# Fitting antibody loops to the acidic helices of a BolA protein

How does an antibody hold a helical surface where glutamates sit right beside leucine, isoleucine and proline? Carboxylates are costly to pull out of water without a polar partner, while their nonpolar neighbors need a close-fitting cover. That was the problem posed by this site on a BolA family transcriptional regulator from Gammaproteobacteria. All structures and binding effects described here were computed, not measured.

Target sequence: MTDNEIIELIQAELPDARVRPDGEGCNFRIAVTSDAFVGKSLLQQHQILNRILKPALESGELHAVTYDTRTPDS

Starting antibody Fv: VH: EVQLVESGGGLVQPGRSLRLSCTASGFTLFVYVISWVRQAPGKGLEWVAEIRIELRDYHTEYAESVKGRFTISRDDSKSIVYLQMNSLRTEDTALYYCTRSRPKPRGPVPPLYKGMHVWGKGTTVTVSS VL: DIQMTQSPSSVSASVGDRVTITCRASQSISSYLNWYQQKPGKAPKLLIYAASSLRSGVPSRFSGSGSGTDFTLTISSLQPEDFASYFCQQNYSTPYTFGGGTKVEME

The two are predicted to dock like this:
Amino acid sequence: MTDNEIIELIQAELPDARVRPDGEGCNFRIAVTSDAFVGKSLLQQHQILNRILKPALESGELHAVTYDTRTPDS
Amino acid sequence: EVQLVESGGGLVQPGRSLRLSCTASGFTLFVYVISWVRQAPGKGLEWVAEIRIELRDYHTEYAESVKGRFTISRDDSKSIVYLQMNSLRTEDTALYYCTRSRPKPRGPVPPLYKGMHVWGKGTTVTVSS
Amino acid sequence: DIQMTQSPSSVSASVGDRVTITCRASQSISSYLNWYQQKPGKAPKLLIYAASSLRSGVPSRFSGSGSGTDFTLTISSLQPEDFASYFCQQNYSTPYTFGGGTKVEME
């Protein structure tokens, strides 16, 4: 999966998201800033992203993903 | 290289069926919305059908002129999209393009929505007696 | 269905001319309007999306404007490679209808 494909998939669900993927092939660190994270625990924030990326995780396009989630005012 | 390659066109009689295939390469198909657009000889462009991604439950939409006769489907594991065309009519004669667009974001976010940014070369369907 | 009325249907022009093509929607489509270029025997190419956003790699002589119902594609100084047909398309709601097209041809 490319950086742009990861960005497009996340922005389909979180249109305000600022997304910075960093990685190669199927191993990524993904920084995401979105209003959708306001009022949510870290676990809840990561669960949102796991749901969005589920097709990529199940297909093996992504194997190891680490999230860095932030709110817009942090 | 990002490509869409259509196949399965041909000459068929009215009332018959035909299945078009659109093979995607150079990109991850399950990220994108796929549409069929047709162009009758010497005419303009007509949107035919779309199929959305898994996050949208593979939702499909059809132009009224083909609704009930055509079915769009996708097999993301094989990177292929199909258009099953039943009960073909002479007015279905056209060059059929497969197109890629990014998924429409939730809510009204026009700047993130980029139109049909990848097109195949098309496959010709001729419906004639 | 949203009808897209495109005008003119054709225009004769010379290299260096300013060309303006209009597209009118039968109801408000906000800025969900795309412009495509098509040369004979080729697939369409996206030029402009979201009414005014230029696709990467498209020359800056192309510009789009408008919102709501009235939209314009402008070619500020026509080049030899710009002789083609141009189509608008709304992607506000399905069916994503196209305009009838405008053929830009050499005078």

Numbering is sequential along each chain rather than by an antibody scheme. The modelled interface ran through the three heavy-chain CDRs. A script chose the mutations, and each mutant was compared with the running best, initially the starting design.

## Heavy Y32R/R56K/V109Y

Heavy Tyr32 in CDR-H1 lay against target Glu5 and hydrogen-bonded to Glu8. Heavy Arg56 in CDR-H2 bonded to the target's Ala12 backbone and Glu13 carboxylate, while heavy Val109 in CDR-H3 had no steady partner.

The mutant ranked far lower and could not be placed confidently on the target. Extra positive charge was apparently no substitute for specific hydrogen bonds.

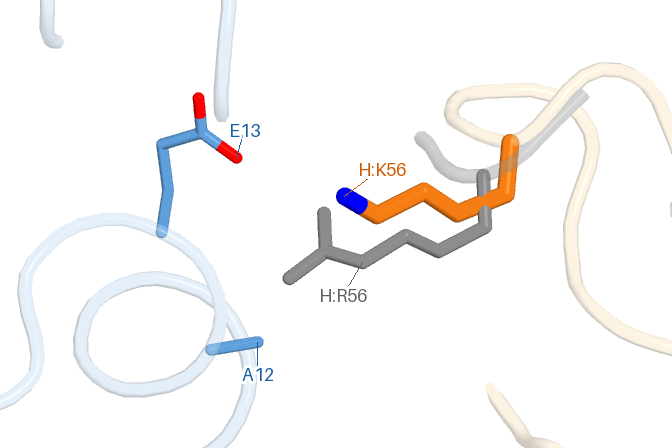
Heavy R56K is overlaid on the earlier pose, with the old side chain gray, the new one orange, and target Ala12 and Glu13 blue. Here and below, any dashes link polar atoms that lie close in one sampled model; a bond that most other predictions lack is treated as absent in the text.

## Heavy L55V/R106K

Heavy Leu55 in CDR-H2 covered target Leu9 and Ile52. Heavy Arg106 in CDR-H3 formed a salt bridge with target Glu13 and a backbone hydrogen bond with Ala12.

The pair was predicted to be severely damaging, and no reliable pose emerged. Valine has less reach than leucine, and lysine lacks arginine's broad hydrogen-bonding head, so either conservative swap may have mattered.

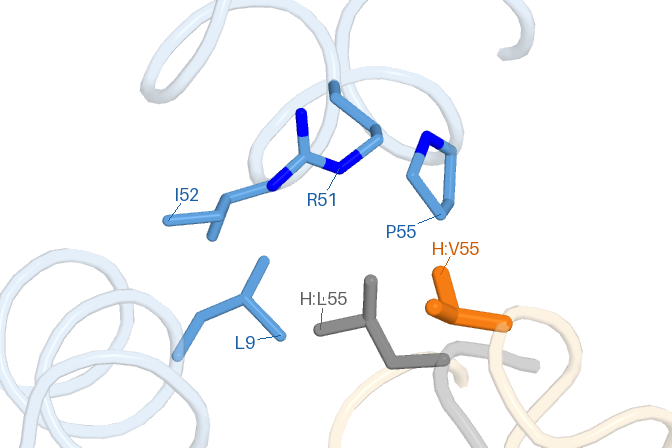
Heavy L55V is overlaid on the earlier pose beside target Leu9, Arg51, Ile52 and Pro55.

## Heavy I53M/L55P/R102L

Heavy Ile53 grazed target Leu9, beside the contact made by heavy Leu55. Heavy Arg102 in CDR-H3 rested on target Glu8 and hydrogen-bonded to Gln11.

This combination ranked much lower, with its placement uncertain. Proline may have distorted CDR-H2, and leucine could not supply the arginine's side-chain hydrogen bond.

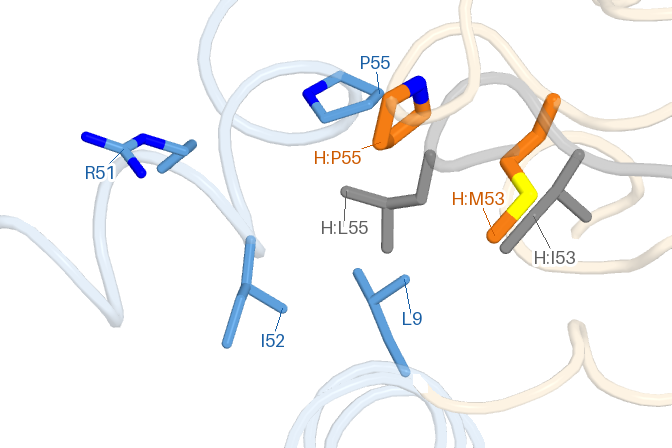
Heavy L55P/I53M is shown with target Leu9, Arg51, Ile52 and Pro55.

## Heavy T28E/Y32K/R102Q

Heavy Thr28 in CDR-H1 hydrogen-bonded to target Glu5 through both backbone and side chain. Heavy Tyr32 and Arg102 both met target Glu8.

Together the mutations were predicted to be highly damaging. No dependable contacts could be read, but a new carboxylate beside target Glu5 plausibly added repulsion just as both partners of Glu8 changed.

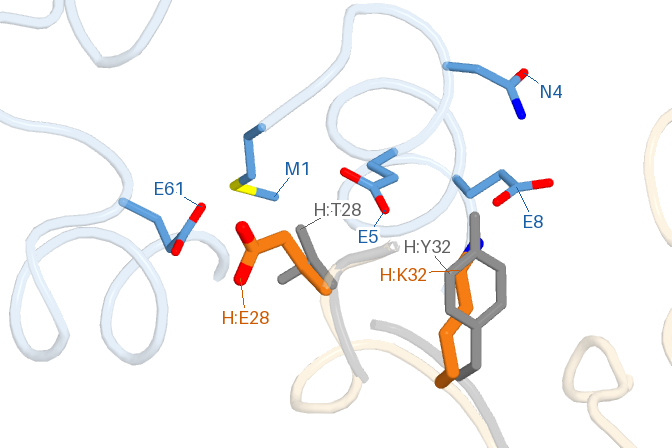
Heavy Y32K/T28E is laid onto the earlier pose near target Glu5, Glu8 and Glu61.

## Heavy F30L/P105W/R106N

Heavy Phe30 in CDR-H1 nestled among target Met1, Pro55, Ala56 and Glu61. Heavy Pro105 leaned on target Pro15, and heavy Arg106 paired with target Glu13.

The result ranked far below the running best and lacked a trustworthy pose. Losing an aromatic ring and a salt bridge could explain that, as could the bulky tryptophan.

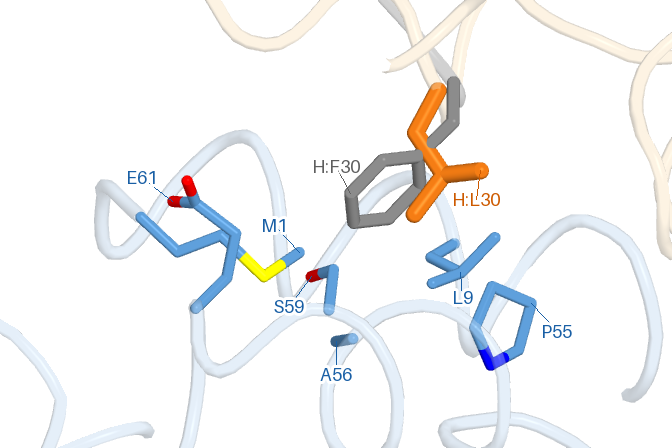
Heavy F30L is overlaid on the earlier pose among target Met1, Pro55, Ala56 and Glu61.

## Heavy F30M/V109Y

Methionine replaced the heavy Phe30 ring by target Met1 and Pro55, and tyrosine replaced heavy Val109, which had no regular contact.

The prediction was strongly damaging, with the docking unresolved. A flexible chain may fill this patch less well than a flat ring, although an effect of tyrosine on CDR-H3 could not be excluded.

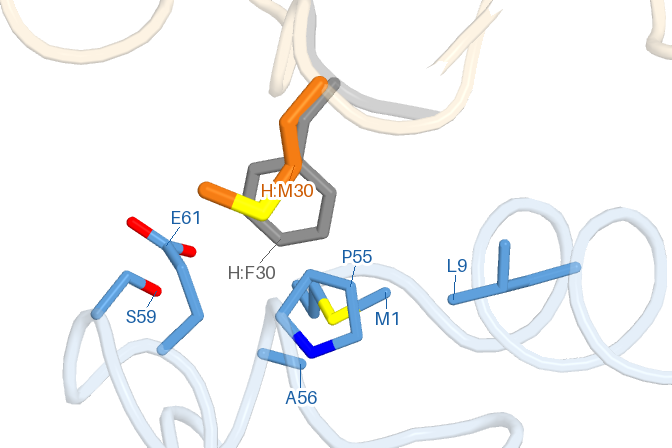
Heavy F30M is laid onto the earlier pose among target Met1, Pro55, Ala56 and Glu61.

## Heavy F27H/K104L

Heavy Phe27 in CDR-H1 only brushed target Glu5, as heavy Lys104 in CDR-H3 did target Ala12.

This mutant ranked much lower and had no convincing orientation. Such faint contacts did not explain the drop. The phenylalanine may have supported its own loop, or the lysine's charge may have helped from a distance.

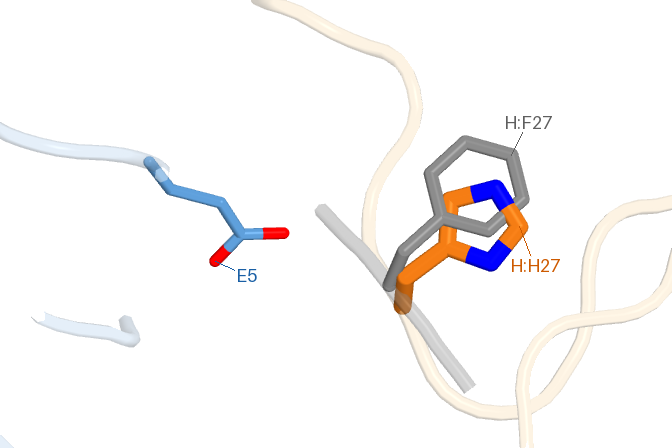
Heavy F27H is overlaid on the earlier pose next to target Glu5.

## Heavy T28W/Y32K/E54F

Heavy Thr28 and Tyr32 hydrogen-bonded to target Glu5 and Glu8, respectively. Heavy Glu54 in CDR-H2 sat against target Pro55, near the like charge of Glu58.

The set was predicted to be very damaging, and the complex was poorly defined. Any relief from removing the acid was probably outweighed by disrupted CDR-H1 hydrogen bonds or added bulk.

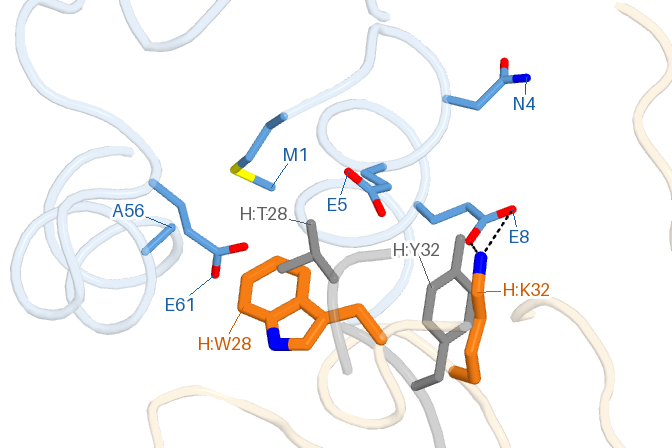
Heavy T28W/Y32K is shown with target Met1, Glu5, Glu8 and Glu61.

## Heavy V31A/L55V

Both mutations shortened a side chain: heavy Val31 touched target Glu5, and heavy Leu55 reached target Leu9 and Ile52.

The trimmed design ranked far lower, without a credible pose. Looser packing was a likely cause. Heavy L55V had now appeared in two poor mutants, which cast suspicion on it without isolating it.

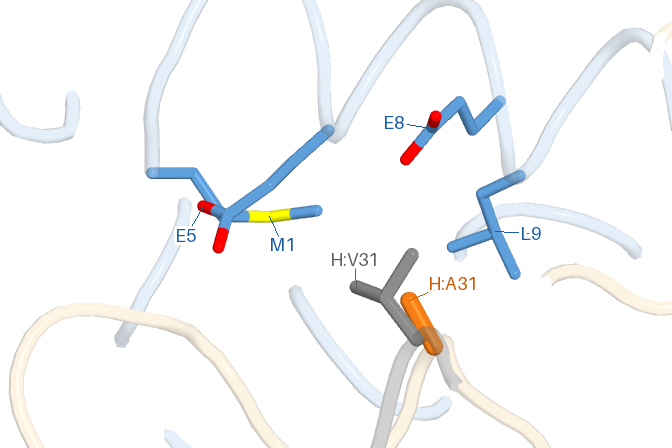
Heavy V31A is laid onto the earlier pose near target Met1, Glu5, Glu8 and Leu9.

## Heavy P105T/R106P/G107A

Heavy Pro105 met target Pro15, heavy Arg106 held target Ala12 and Glu13, and heavy Gly107 made no lasting contact.

Rewriting this stretch was predicted to be severely damaging and left the binding geometry unclear. Proline has neither a charge nor a backbone NH, and all three changes could have reshaped the loop.

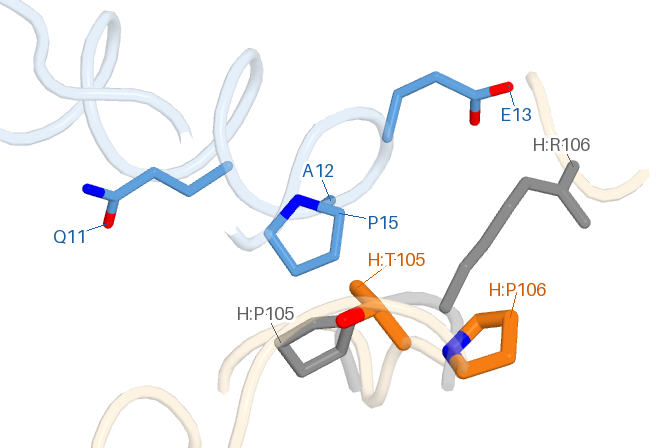
Heavy R106P/P105T is overlaid on the earlier pose beside target Gln11, Ala12, Glu13 and Pro15.

## Heavy F30H/I53L/R102H

Heavy Phe30 occupied the patch around target Pro55, heavy Ile53 skimmed target Leu9, and heavy Arg102 engaged target Glu8 and Gln11.

The mutant ranked much lower, and its contacts could not be assigned. Histidine is more polar than phenylalanine, shorter than arginine and mostly neutral, so it may have suited neither site.

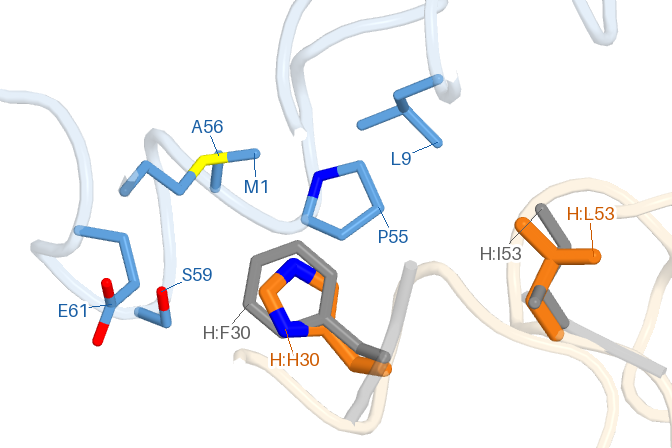
Heavy F30H/I53L is laid onto the earlier pose near target Met1, Leu9, Pro55 and Ala56.

## Heavy P103I/K104L

Heavy Pro103 sat against target Ala12, which heavy Lys104 only just reached.

These mutations were predicted to be highly damaging, with no secure placement. A small alanine offers little surface for larger hydrophobic groups, and the proline may have been setting the path of CDR-H3.

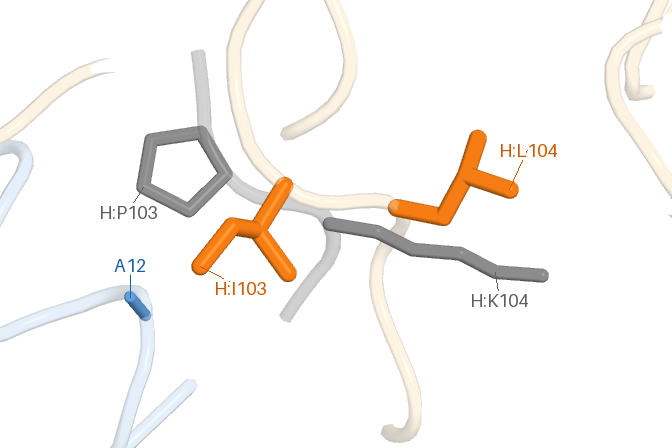
Heavy P103I/K104L is overlaid on the earlier pose beside target Ala12.

## Heavy R102Y/P105Y

Tyrosines replaced heavy Arg102, the partner of target Glu8 and Gln11, and heavy Pro105, the neighbor of target Pro15.

The ranking fell sharply, and the model settled on no reliable arrangement. The rings may have crowded the interface while removing a useful charge and a backbone constraint.

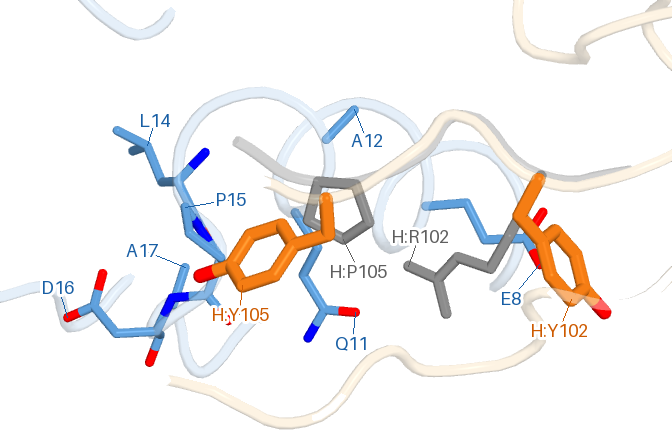
Heavy P105Y/R102Y is laid onto the earlier pose near target Glu8, Gln11 and Pro15.

## Heavy F30S/K104D

Heavy Phe30 spanned target Met1, Pro55, Ala56 and Glu61, whereas heavy Lys104 made only glancing contact with target Ala12.

The predicted effect was very damaging, and the pose was doubtful. Serine would presumably leave the patch uncovered, while aspartate brought negative charge toward an acidic surface.

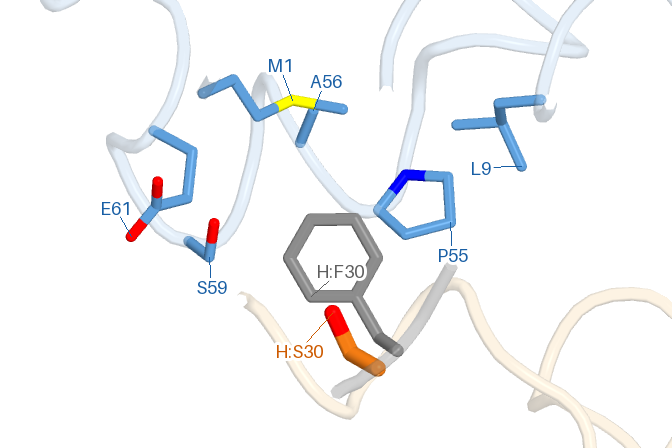
Heavy F30S is overlaid on the earlier pose among target Met1, Pro55, Ala56 and Glu61.

## Heavy F27P/P105V

Heavy Phe27 lay at the fringe of target Glu5, and heavy Pro105 rested against target Pro15.

This pair ranked far lower and gave no clear complex, so the starting design remained the running best. Adding a proline to one loop and removing one from another may have altered both shapes.

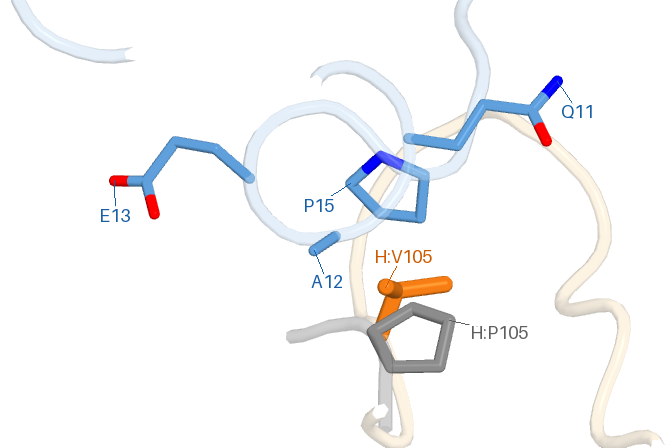
Heavy P105V is laid onto the earlier pose beside target Gln11, Ala12, Glu13 and Pro15.

## Heavy E54K/K104R/V109S

Heavy Glu54 touched target Pro55 with its carboxylate close to that of Glu58. Heavy Lys104 grazed target Ala12, and heavy Val109 had no consistent partner.

The mutant ranked higher and became the running best, carrying all three mutations forward. Heavy Lys54 formed a salt bridge with target Glu58, while heavy Arg104 and Ser109 only brushed target Ala12 and Pro15, respectively. Elsewhere, heavy Leu55 gained contact with target Pro55, and heavy Arg102 hydrogen-bonded to the backbone of target Glu8.

Turning repulsion into attraction was the most plausible explanation, although heavy E54K was not tested alone. The earlier phenylalanine at that position could not have formed this bridge and came with two CDR-H1 changes.

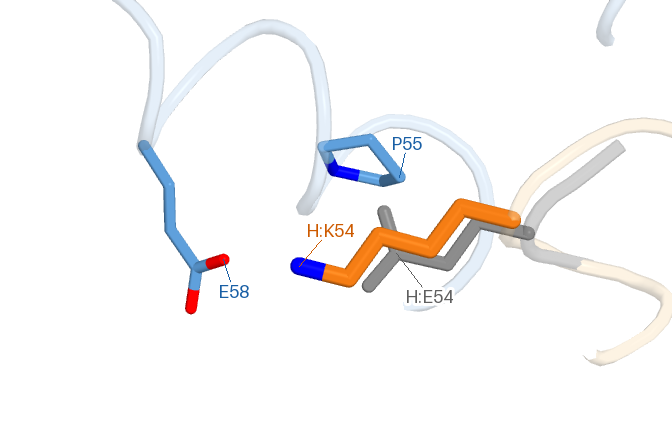
Heavy E54K is shown with target Pro55 and Glu58.

## Heavy P111E/H117P

Both positions lay in CDR-H3, where heavy Pro111 made no steady contact and heavy His117 scarcely reached target Glu8.

The pair was predicted to be advantageous and was kept. Neither new residue engaged the target consistently, and heavy Tyr32 lost its packing against target Glu8 while keeping the hydrogen bond. The contacts did not explain the gain, though a shift in the loop's preferred shape was one possibility.

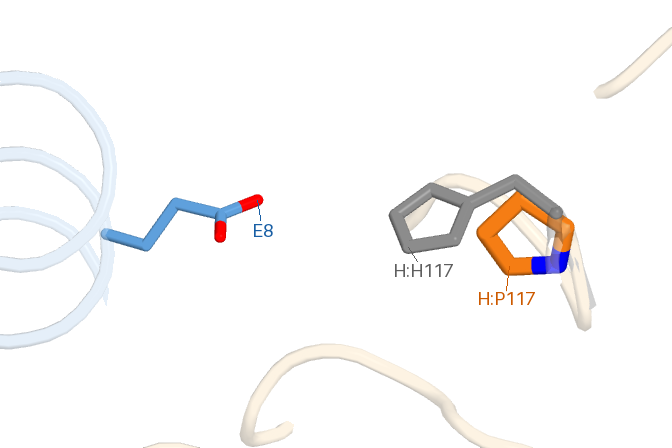
Heavy H117P is shown with target Glu8.

## Heavy E54K/K104R/V109S/P111E/H117P in the complex

The overall best design carried these five mutations and an unchanged light chain. It ranked far higher than the start, and its interface was predicted with moderate confidence.

Final sequence: VH: EVQLVESGGGLVQPGRSLRLSCTASGFTLFVYVISWVRQAPGKGLEWVAEIRIKLRDYHTEYAESVKGRFTISRDDSKSIVYLQMNSLRTEDTALYYCTRSRPRPRGPSPELYKGMPVWGKGTTVTVSS VL: DIQMTQSPSSVSASVGDRVTITCRASQSISSYLNWYQQKPGKAPKLLIYAASSLRSGVPSRFSGSGSGTDFTLTISSLQPEDFASYFCQQNYSTPYTFGGGTKVEME

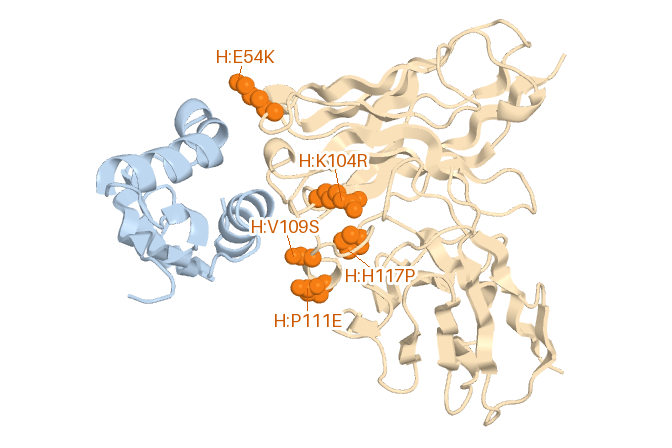
The whole final complex shows the target in pale blue, the binder in pale orange and the mutated side chains as orange spheres.

## What this target wants from a binder

The predictions favored a matched partner for each of several target glutamates: heavy Thr28 and Tyr32 as hydrogen-bond donors to target Glu5 and Glu8, heavy Arg56 and Arg106 as counter-charges to target Glu13, and heavy Lys54 opposite target Glu58. Heavy Arg56 and Arg106 also bonded to the target backbone at Ala12, as heavy Arg102 did at Glu8.

Between these polar contacts, they favored closely fitted nonpolar groups: the heavy Phe30 ring by target Met1, Pro55 and Ala56, heavy Val31 on target Leu9, heavy Leu55 on target Ile52, heavy Pro103 on target Ala12, and heavy Leu112 on target Pro15.

They argued against an acid facing target Glu58, shrinking the nonpolar contacts, or replacing the interface arginines and heavy Tyr32, even with lysine. Mutants that altered heavy Phe27, Ile53, Pro103 or Pro105 also fared poorly. Because every mutant combined changes, these preferences remain inferences. Overall, the predictions favored keeping the established contacts, matching charges locally, and varying CDR-H3 at positions with little direct contact.